Antibody Fv variants against 30S ribosomal protein S3

Target, 30S ribosomal protein S3: MDYFIVFVTTVTGLYFHWWLYVRIKRWMDRDLALSLAGQDQARRDYMLERLDEARRQGVKRRDLPRWLERTAADYPAS

Starting Fv, numbered sequentially along each chain: VH: QVQLVQSGAEVKKPGASVKVSCKAFGYTFTKSYIHWVRQAPGQGLEWVGWIWIKHGAARYAQKFQGRVTMTRDTSISTAYMELSRLRSDDTAVYYCARAAANSPTILDSWGQGTMVTVSS VL: DIQMTQSPSSVSASVGDRVTIACQASQYIFSFLNWYQQRPGKAPQLLIYAASRLQSGVPSRFSGSGSGTDFTLTINSLQPEDFATYYCQQTFSTPYTFGGGTKLEIK

Predicted starting complex, target first:
């Protein structure tokens, strides 16, 4: 009984920390996309849409900064 | 059902300008991008530029920068492409194509095309 | 600008054949690639987006694969209505350039 409680608690804690780590990384990626957009709401919406597209296409997190910079440069400005 | 209907064929002299219209039906026009793509007779597709309909902001291929202007009128769900200082090598079918706002580079609906002929 | 090279420029095949069309990018474009079909006298139609995702309404005999710089469109069991020209388009950076096209002719 004590071993079961320790096992369940440990697995639940590991799952929660893994979940939290993934969520923080996603938030950091979102923050990077928004930092490239600045304060303009149109630019922010564009960058978030492009970030979601990159995730669907499997862009690795290590490549994401370069991809987001190029995508920011393609923003329809005029 | 999404549909894009373009203005009719145009014949122009070198040095003139042309303005092609693209009227959208069957979706929320302001939640989209419109790309313009041209195809010279017997040739492949060439990207001209795109416009974000919600904000009216556009970007053009460098080849056309300074000669092309993309605009829209949201009250009539219509996008426009104006190409100035026409040359004979601008003779092509000009297509408008729609991309949804959440997929800004996926051209899932195309207009029927507008033939623009530039001849002396 | 990113150049897109399609091969072959034309192919002749019979109904029921398997046809493969290649597209190569001059730079790494991840999976930002679309495939279009253009029947004679018609506007292009989207077949595949994101290199491998089938557009709604497109027959399952069409498939796409590849990432990075090398991409492939495959048509399993060619049908008479598949007689058309096929284009790839990179959607990684502006200008969103197209390949030169591949004309598919039915014997």
């Amino acid at each position: 009984m004590d071993y079961f409680i320790v096992f369940v608690t440990t697995v639940t804690g590991l799952y929660f920390h893994w979940w939290l780590y993934v969520r923080i990384k996603r938030w950091m990626d979102r923050d990077l996309a928004l930092s490239l957009a600045g304060q303009d709401q149109a630019r922010r919406d564009y960058m978030l849409e492009r970030l979601d597209e990159a995730r669907r296409q499997g862009v690795k997190r290590r490549d994401l900064p370069r991809w987001l910079e190029r995508t920011a440069a393609d923003y329809p400005a005029s | 059902q999404v549909q894009l209907v373009q203005s009719g064929a145009e014949v122009k002299k070198p040095g003139a300008s042309v303005k092609v219209s693209c009227k959208a039906f069957g979706y929320t026009f302001t939640k989209s991008y419109i790309h313009w793509v041209r195809q010279a007779p017997g040739q492949g597709l060439e990207w001209v530029g795109w416009i974000w309909i919600k904000h009216g902001a556009a970007r053009y291929a460098q080849k056309f920068q300074g000669r092309v202007t993309m605009t829209r009128d949201t009250s009539i769900s219509t996008a426009y492409m104006e190409l100035s200082r026409l040359r004979s090598d601008d003779t092509a079918v000009y297509y408008c194509a729609r991309a949804a706002a959440n997929s800004p580079t996926i051209l899932d609906s195309w207009g029927q095309g507008t033939m623009v002929t530039v001849s002396s | 600008d990113i150049q897109m090279t399609q091969s072959p420029s034309s192919v002749s095949a019979s109904v029921g054949d398997r046809v493969t069309i290649a597209c190569q990018a001059s730079q790494y474009i991840f999976s930002f690639l679309n495939w279009y079909q253009q029947r004679p006298g018609k506007a292009p139609q989207l077949l595949i987006y994101a290199a491998s995702r089938l557009q709604s309404g497109v027959p399952s005999r069409f498939s796409g694969s590849g990432s990075g710089t090398d991409f492939t469109l495959t048509i399993n069991s060619l049908q008479p209505e598949d007689f058309a020209t096929y284009y790839c388009q990179q959607t990684f950076s502006t200008p969103y350039t197209f390949g030169g096209g591949t004309k598919l002719e039915i014997k």

All structures and outcomes here were predicted, and none came from measurement.

Variant 1. Computationally, the binder carrying light-chain Ser31Asn/Phe92Tyr bound unfavorably compared with the baseline, which was the starting design. Light-chain Ser31 had only grazed target Gln57, while light-chain Phe92 had rested against target Trp67 and Arg70. The variant could not be placed reliably on the target, so its contacts were unknown. Both changes added polar bulk, and this pair alone did not show which was responsible. Neither was kept.

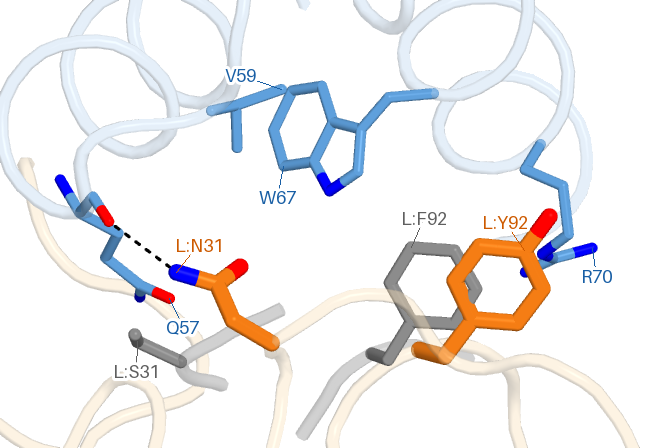
Light-chain Ser31Asn/Phe92Tyr, with old side chains in gray, new ones in orange, and target Gln57, Val59, Trp67 and Arg70 in blue. Only one of the repeated predictions is pictured each time, with dashes for its possible hydrogen bonds; the discussion ignores those that don't recur across predictions.

Variant 2. The heavy-chain Ala58Met/Pro104Thr variant was predicted to keep roughly the affinity of the baseline. Heavy-chain Thr104 lay against target Arg50, as the proline had, and added hydrogen bonds to target Arg50 and Glu53. Heavy-chain Met58 found no lasting partner, whereas the alanine had made a backbone hydrogen bond to target Ser78. Nearby, heavy-chain His55 gained a hydrogen bond to target Asp45, while heavy-chain Trp50 and Ala57 lost contact with target Pro76. Gains and losses may have canceled out, and the baseline stayed as it was.

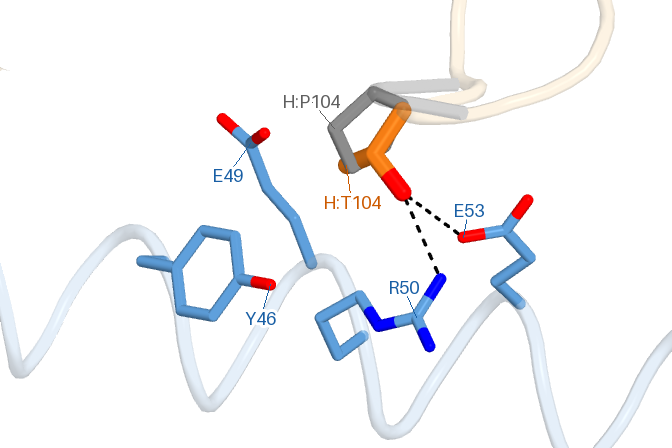
Heavy-chain Pro104Thr beside target Tyr46, Glu49, Arg50 and Glu53.

Variant 3. Heavy-chain Lys54Leu/light-chain Phe32Trp was expected to leave this binder less able to bind the target. Heavy-chain Lys54 had formed a salt bridge with target Asp45, which leucine cannot do. Light-chain Phe32 had fitted against target Gln57, Val59 and Trp67, where the larger tryptophan may have been crowded. Either could have explained the loss, but there was no dependable model of the complex to check, and both changes were dropped.

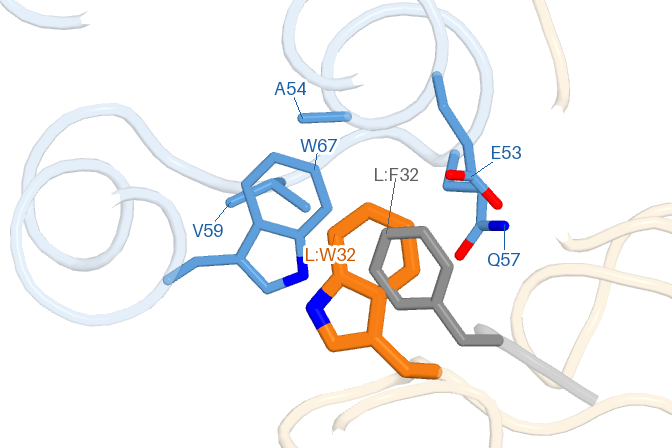
Light-chain Phe32Trp with target Glu53, Ala54, Gln57, Val59 and Trp67.

Variant 4. With heavy-chain Ala57Ser swapped in, the binder ended up with predicted binding much like that of the baseline. The alanine had sat against target Pro76 and Ala77 in the C-terminal loop. Serine preserved both contacts and added a hydrogen bond to the backbone of target Pro76. A bond at a loop end may do little more than replace one to water, which could explain the lack of benefit. The change was not adopted.

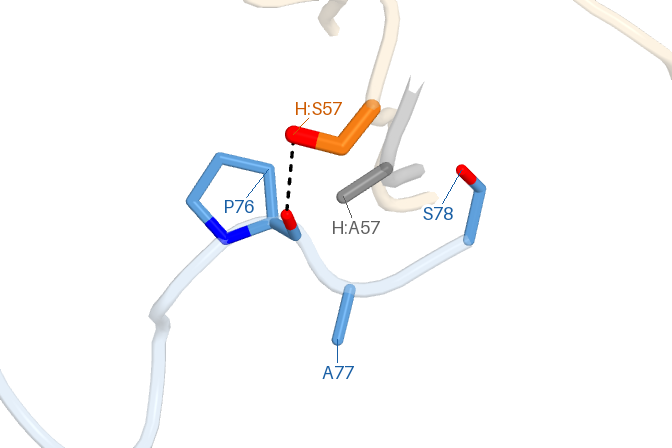
Heavy-chain Ala57Ser next to target Pro76, Ala77 and Ser78.

Variant 5. Heavy-chain Thr105Gln/light-chain Phe30Ser in the binder: likely a poorer binder than the baseline, by prediction. Heavy-chain Thr105 had hydrogen-bonded to target Glu53, and light-chain Phe30 had covered target Val59, Asp63 and Trp67. No trustworthy binding geometry emerged for the variant. Serine may have been too small and polar for that largely hydrophobic patch, or glutamine too long to reproduce the threonine's bond. The baseline was retained.

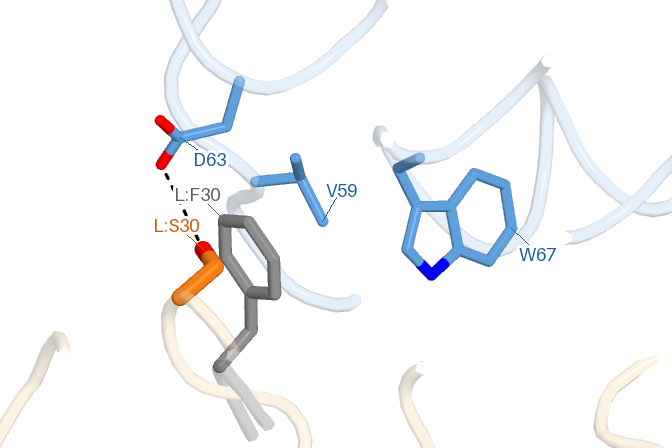
Light-chain Phe30Ser with target Val59, Asp63 and Trp67.

Variant 6. In terms of predicted binding, heavy-chain Asn102Asp/light-chain Phe32Trp was a step backward from the baseline. Heavy-chain Asn102 had made a backbone hydrogen bond to target Arg56, a kind of contact that need not depend on the side chain. The new contacts could not be established. Tryptophan at light-chain position 32 had now appeared in two unfavorable variants, suggesting limited room beside target Gln57, Val59 and Trp67, although neither variant isolated it. The pair was discarded.

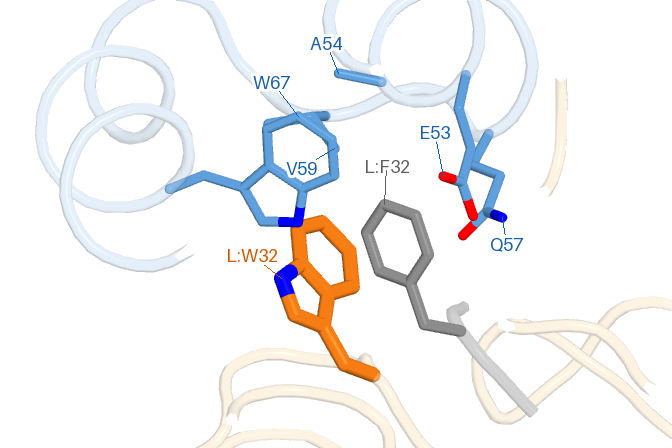
Light-chain Phe32Trp among target Glu53, Ala54, Gln57, Val59 and Trp67.

Variant 7. Computationally, the binder carrying light-chain Ser31Asn alone bound unfavorably compared with the baseline. The serine had made only marginal contact with target Gln57, and the variant's position on the target was uncertain, so the contacts did not explain the loss. The change was rejected. Since it was harmful by itself, the result of variant 1 could not be pinned on light-chain Phe92Tyr.

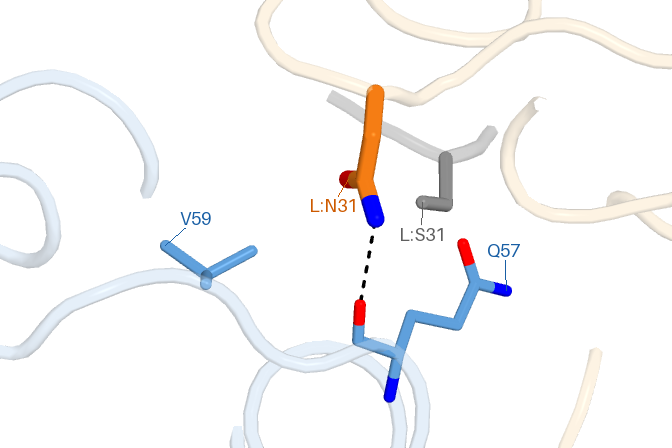
Light-chain Ser31Asn near target Gln57 and Val59.

Variant 8. The heavy-chain Gly56Ala variant was predicted to retain about the same affinity as the baseline. Glycine and alanine each just brushed target Ser78, and elsewhere heavy-chain Trp50 lost its contact with target Tyr46. This part of CDR-H2 apparently had room for a methyl group but offered it nothing useful to touch. The baseline kept its glycine.

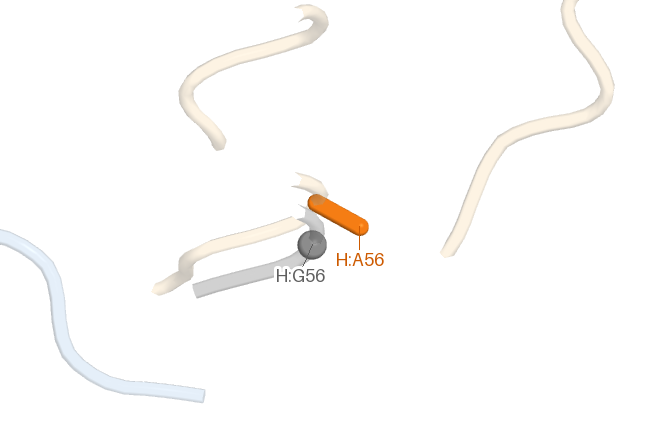
Heavy-chain Gly56Ala, with no target residue close enough to be drawn.

Variant 9. Heavy-chain Lys54His was expected to leave the binder less able to bind the target. The lysine had been paired with target Asp45, and the histidine variant gave no reliable complex. Histidine is shorter and mostly uncharged at neutral pH, making it a poor substitute in a salt bridge. This result and the leucine in variant 3 were both consistent with a need for a long, positive side chain here, and lysine stayed.

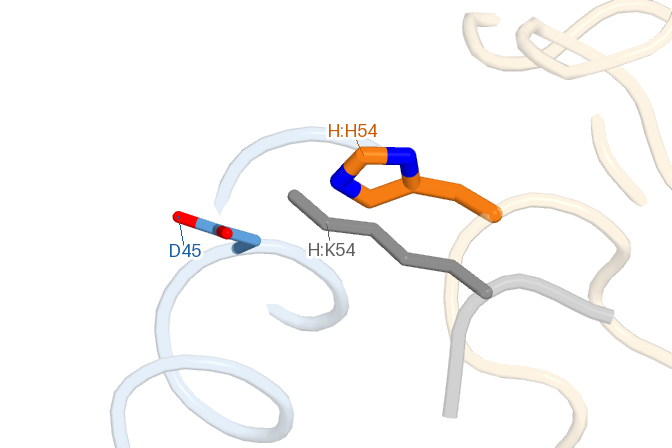
Heavy-chain Lys54His and target Asp45.

Variant 10. With heavy-chain Ala57Val/light-chain Phe92Lys swapped in, the design ended up a weaker binder in the prediction. Heavy-chain Ala57 had touched target Pro76 and Ala77, and light-chain Phe92 had lain against target Trp67 and Arg70. The new arrangement was unresolved. Lysine removed an aromatic surface and may have put a positive charge near target Arg70, while the branched valine may have crowded the target's terminal loop. Their effects could not be separated, and neither was carried forward.

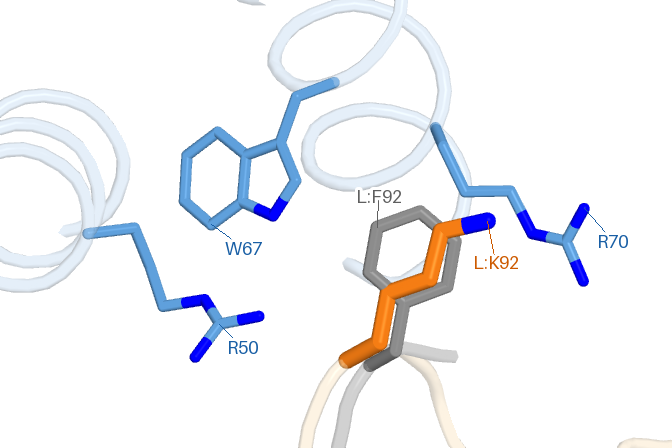
Light-chain Phe92Lys with target Arg50, Trp67 and Arg70.

Variant 11. Heavy-chain Tyr33Phe/Asn102Glu in the binder: likely on par with the baseline, as computed. Heavy-chain Tyr33 had skimmed target Tyr46, Glu49 and Pro76, and the phenylalanine settled against target Tyr46. Heavy-chain Glu102 kept the backbone hydrogen bond to target Arg56 but formed no salt bridge with it, so the new charge seemed to go unused. Contacts between CDR-H2 and the target's terminal loop were reshuffled, with both gains and losses. The baseline was unchanged.

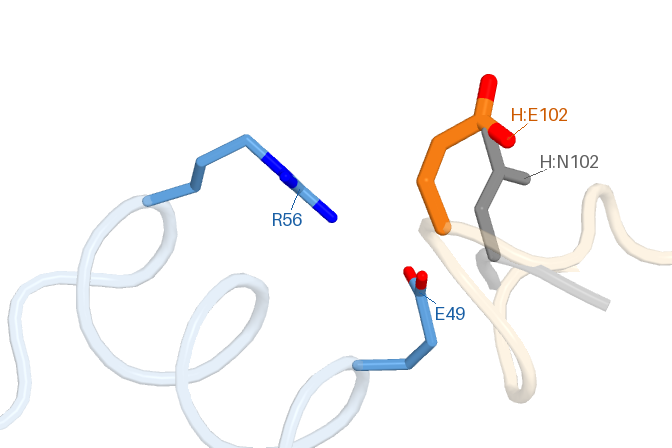
Heavy-chain Asn102Glu with target Glu49 and Arg56.

Variant 12. In terms of predicted binding, light-chain Tyr96Asp was a large step backward from the baseline. The tyrosine had only light contact with target Arg50 and Asp74, too little to account for so large a loss, and no credible bound structure was obtained for the variant. Aspartate may have been repelled by target Asp74. This CDR-L3 position also commonly lies where the two variable domains meet, so removing its ring may have unsettled the binding site. The change was dropped.

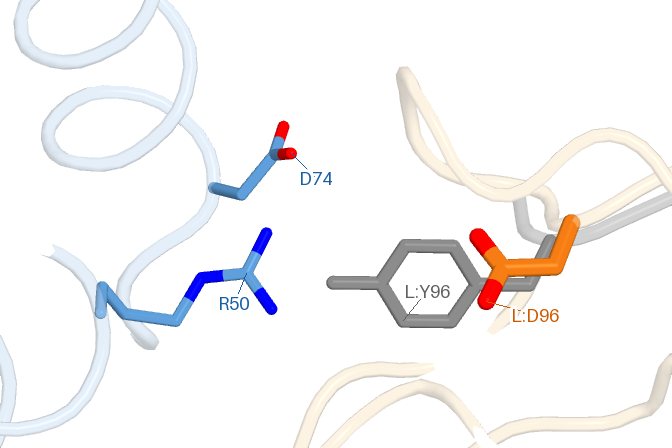
Light-chain Tyr96Asp near target Arg50 and Asp74.

Variant 13. Computationally, the binder carrying heavy-chain Trp52Asn/light-chain Phe30Leu bound favorably compared with the baseline. Heavy-chain Trp52 had pressed against target Ala42, Tyr46 and Tyr75, whereas the asparagine scarcely reached target Tyr75. Its neighbors took over: heavy-chain Tyr33 closed onto target Tyr46 and Glu49, and heavy-chain Trp50 exchanged target Pro76 for Tyr75. Heavy-chain Ala57 also left target Pro76. Light-chain Leu30 held the contacts with target Val59 and Asp63 but not Trp67. Removing the bulky tryptophan may have let the surrounding rings seat better, although the gain could not be assigned to either change alone. Both entered the new baseline.

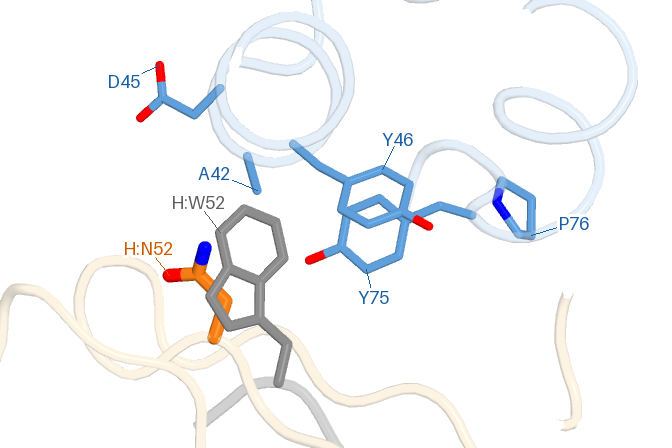
Heavy-chain Trp52Asn with target Ala42, Asp45, Tyr46, Tyr75 and Pro76.

Variant 14. Made on this new baseline, the heavy-chain Ala57Ser variant was predicted to gain affinity for the target. The alanine now lay at the fringe of target Ala42 and Tyr75, and serine turned that loose approach into a hydrogen bond with target Tyr75. The same change had been neutral in variant 4, when it faced target Pro76 and Ala77. Its value therefore seemed to depend on which partner the surrounding interface presented. Serine was carried forward.

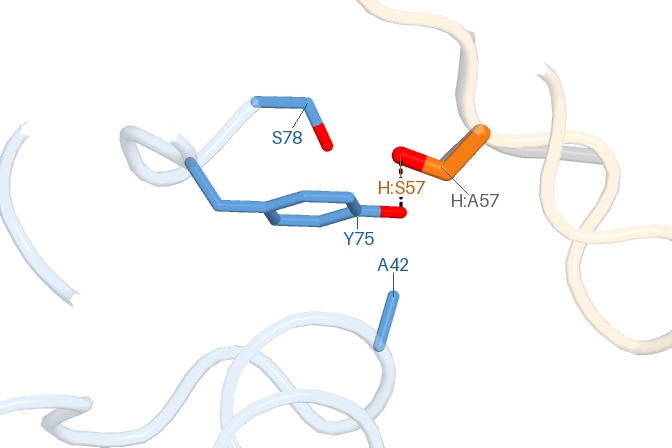
Heavy-chain Ala57Ser beside target Ala42, Tyr75 and Ser78.

Variant 15. Heavy-chain Thr105Arg was expected to leave the binder far less able to bind the target. In the baseline, the threonine lay against target Arg50 and hydrogen-bonded to target Arg50 and Glu53. With arginine, the binder shifted on the target. The new side chain formed a salt bridge with target Asp74 and a hydrogen bond to the backbone of target Arg70, but sat close to that arginine's positive charge. Heavy-chain Tyr33 lost its hydrogen bond to target Glu49, and heavy-chain Trp50 came away from target Tyr46 and Tyr75. The new salt bridge apparently could not repay the disruption at the center of the interface, and threonine stayed.

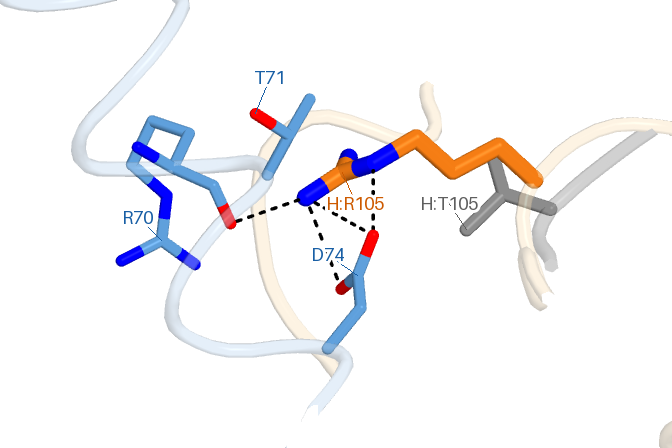
Heavy-chain Thr105Arg with target Arg70, Thr71 and Asp74, the old binder laid onto the new pose.

Variant 16. With light-chain Thr91Gln swapped in, the design ended up a weaker predicted binder than the baseline. Glutamine kept the threonine's backbone hydrogen bond to target Arg50 and added a hydrogen bond to target Glu53. Meanwhile, heavy-chain Ser103 switched its hydrogen bond from target Arg56 to Glu53. Because heavy-chain Thr105 already engaged that glutamate, further donors may have disturbed a polar network more than they reinforced it. The change was not kept.

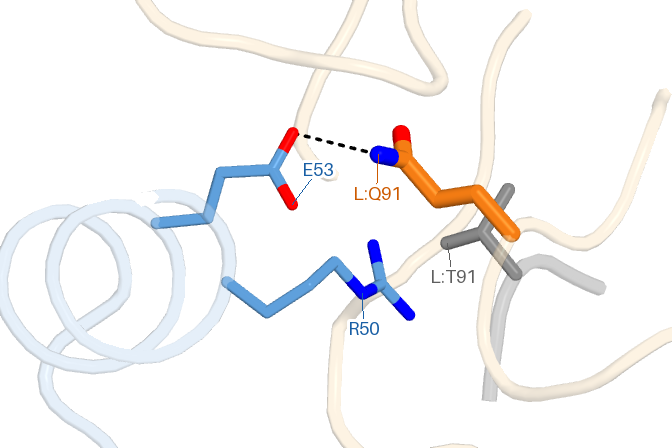
Light-chain Thr91Gln with target Arg50 and Glu53.

Variant 17. Heavy-chain Asn52Gln in the binder: likely a better binder than the baseline, by prediction. The asparagine had been only just within reach of target Glu49 and Tyr75. Glutamine, longer by a methylene, lay against target Ala42 and hydrogen-bonded to its backbone. Elsewhere, light-chain Leu30 lost a contact it had regained with target Trp67, and light-chain Tyr96 lost a hydrogen bond to target Tyr46. Glutamine seemed to restore the original tryptophan's reach to target Ala42 without its bulk, and it joined the baseline.

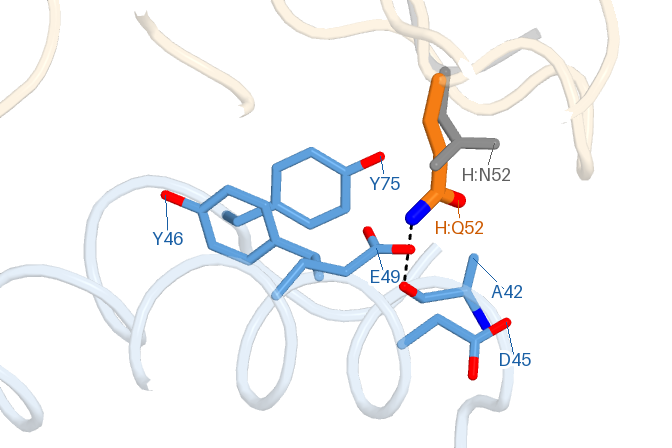
Heavy-chain Asn52Gln with target Ala42, Asp45, Tyr46, Glu49 and Tyr75.

Variant 18. In terms of predicted binding, heavy-chain Pro104Tyr was a large step backward from the baseline. The proline had nestled against target Glu49, Arg50 and Glu53 along one helix. Tyrosine kept the last two contacts and exchanged target Glu49 for Tyr46. Heavy-chain Tyr33 in turn lost target Tyr46, and hydrogen bonds from heavy-chain Ser57 to target Tyr75 and from heavy-chain Thr105 to target Arg50 disappeared. Renewed contact between light-chain Leu30 and target Val59 did not compensate. The large ring probably displaced its neighbors, a reading consistent with the small threonine being tolerated in variant 2. Proline was retained.

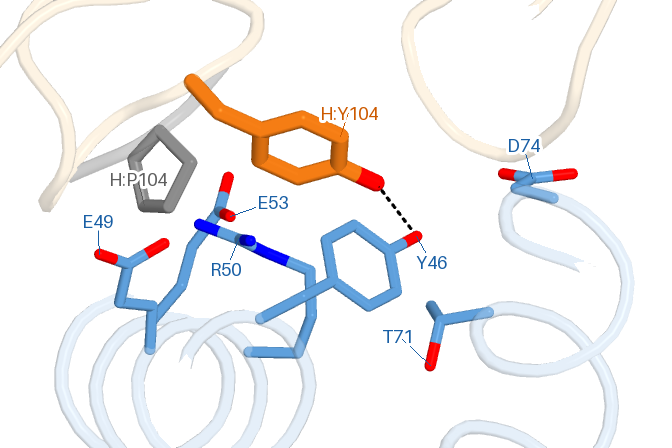
Heavy-chain Pro104Tyr with target Tyr46, Glu49, Arg50, Glu53, Thr71 and Asp74.

The best design overall was variant 17, which differed from the start by heavy-chain Trp52Gln/Ala57Ser and light-chain Phe30Leu. It was predicted to bind far better than the starting Fv, and its interface was modeled with moderate confidence.

Final sequence: VH: QVQLVQSGAEVKKPGASVKVSCKAFGYTFTKSYIHWVRQAPGQGLEWVGWIQIKHGSARYAQKFQGRVTMTRDTSISTAYMELSRLRSDDTAVYYCARAAANSPTILDSWGQGTMVTVSS VL: DIQMTQSPSSVSASVGDRVTIACQASQYILSFLNWYQQRPGKAPQLLIYAASRLQSGVPSRFSGSGSGTDFTLTINSLQPEDFATYYCQQTFSTPYTFGGGTKLEIK

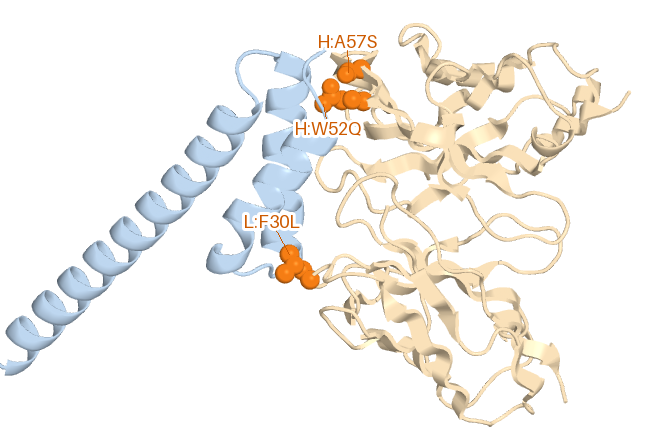
The whole final complex, with the target in pale blue, the binder in pale orange, and side chains that differ from the start as orange spheres.

Along the target helix bearing Glu49, Arg50, Glu53 and Arg56, the predictions favored compact CDR-H3 side chains: heavy-chain Pro104 for close fit, and heavy-chain Ser103 and Thr105 for hydrogen bonds. Target Tyr46 and Tyr75 were met by the aromatic rings of heavy-chain Tyr33 and Trp50. Around them, the preferred residues were a slender polar glutamine at heavy-chain position 52 reaching target Ala42, a small hydroxyl at heavy-chain position 57 bonding to target Tyr75, and a positive lysine at heavy-chain position 54 opposite target Asp45. The patch around target Val59 and Trp67 was covered by light-chain Phe32 and Phe92, with leucine sufficient at light-chain position 30 on its edge.

The predictions most strongly disfavored a bulky ring at heavy-chain position 104, a long positive side chain at heavy-chain position 105, and an acid in place of light-chain Tyr96. They also went against giving up the charge of heavy-chain Lys54 and against larger amides at light-chain positions 31 and 91. Tryptophan at light-chain position 32, serine at 30 and lysine at 92 were suspect, though each was seen only alongside another change. Overall, the predictions favored a new polar contact only where it left the central aromatic packing and hydrogen bonds in place.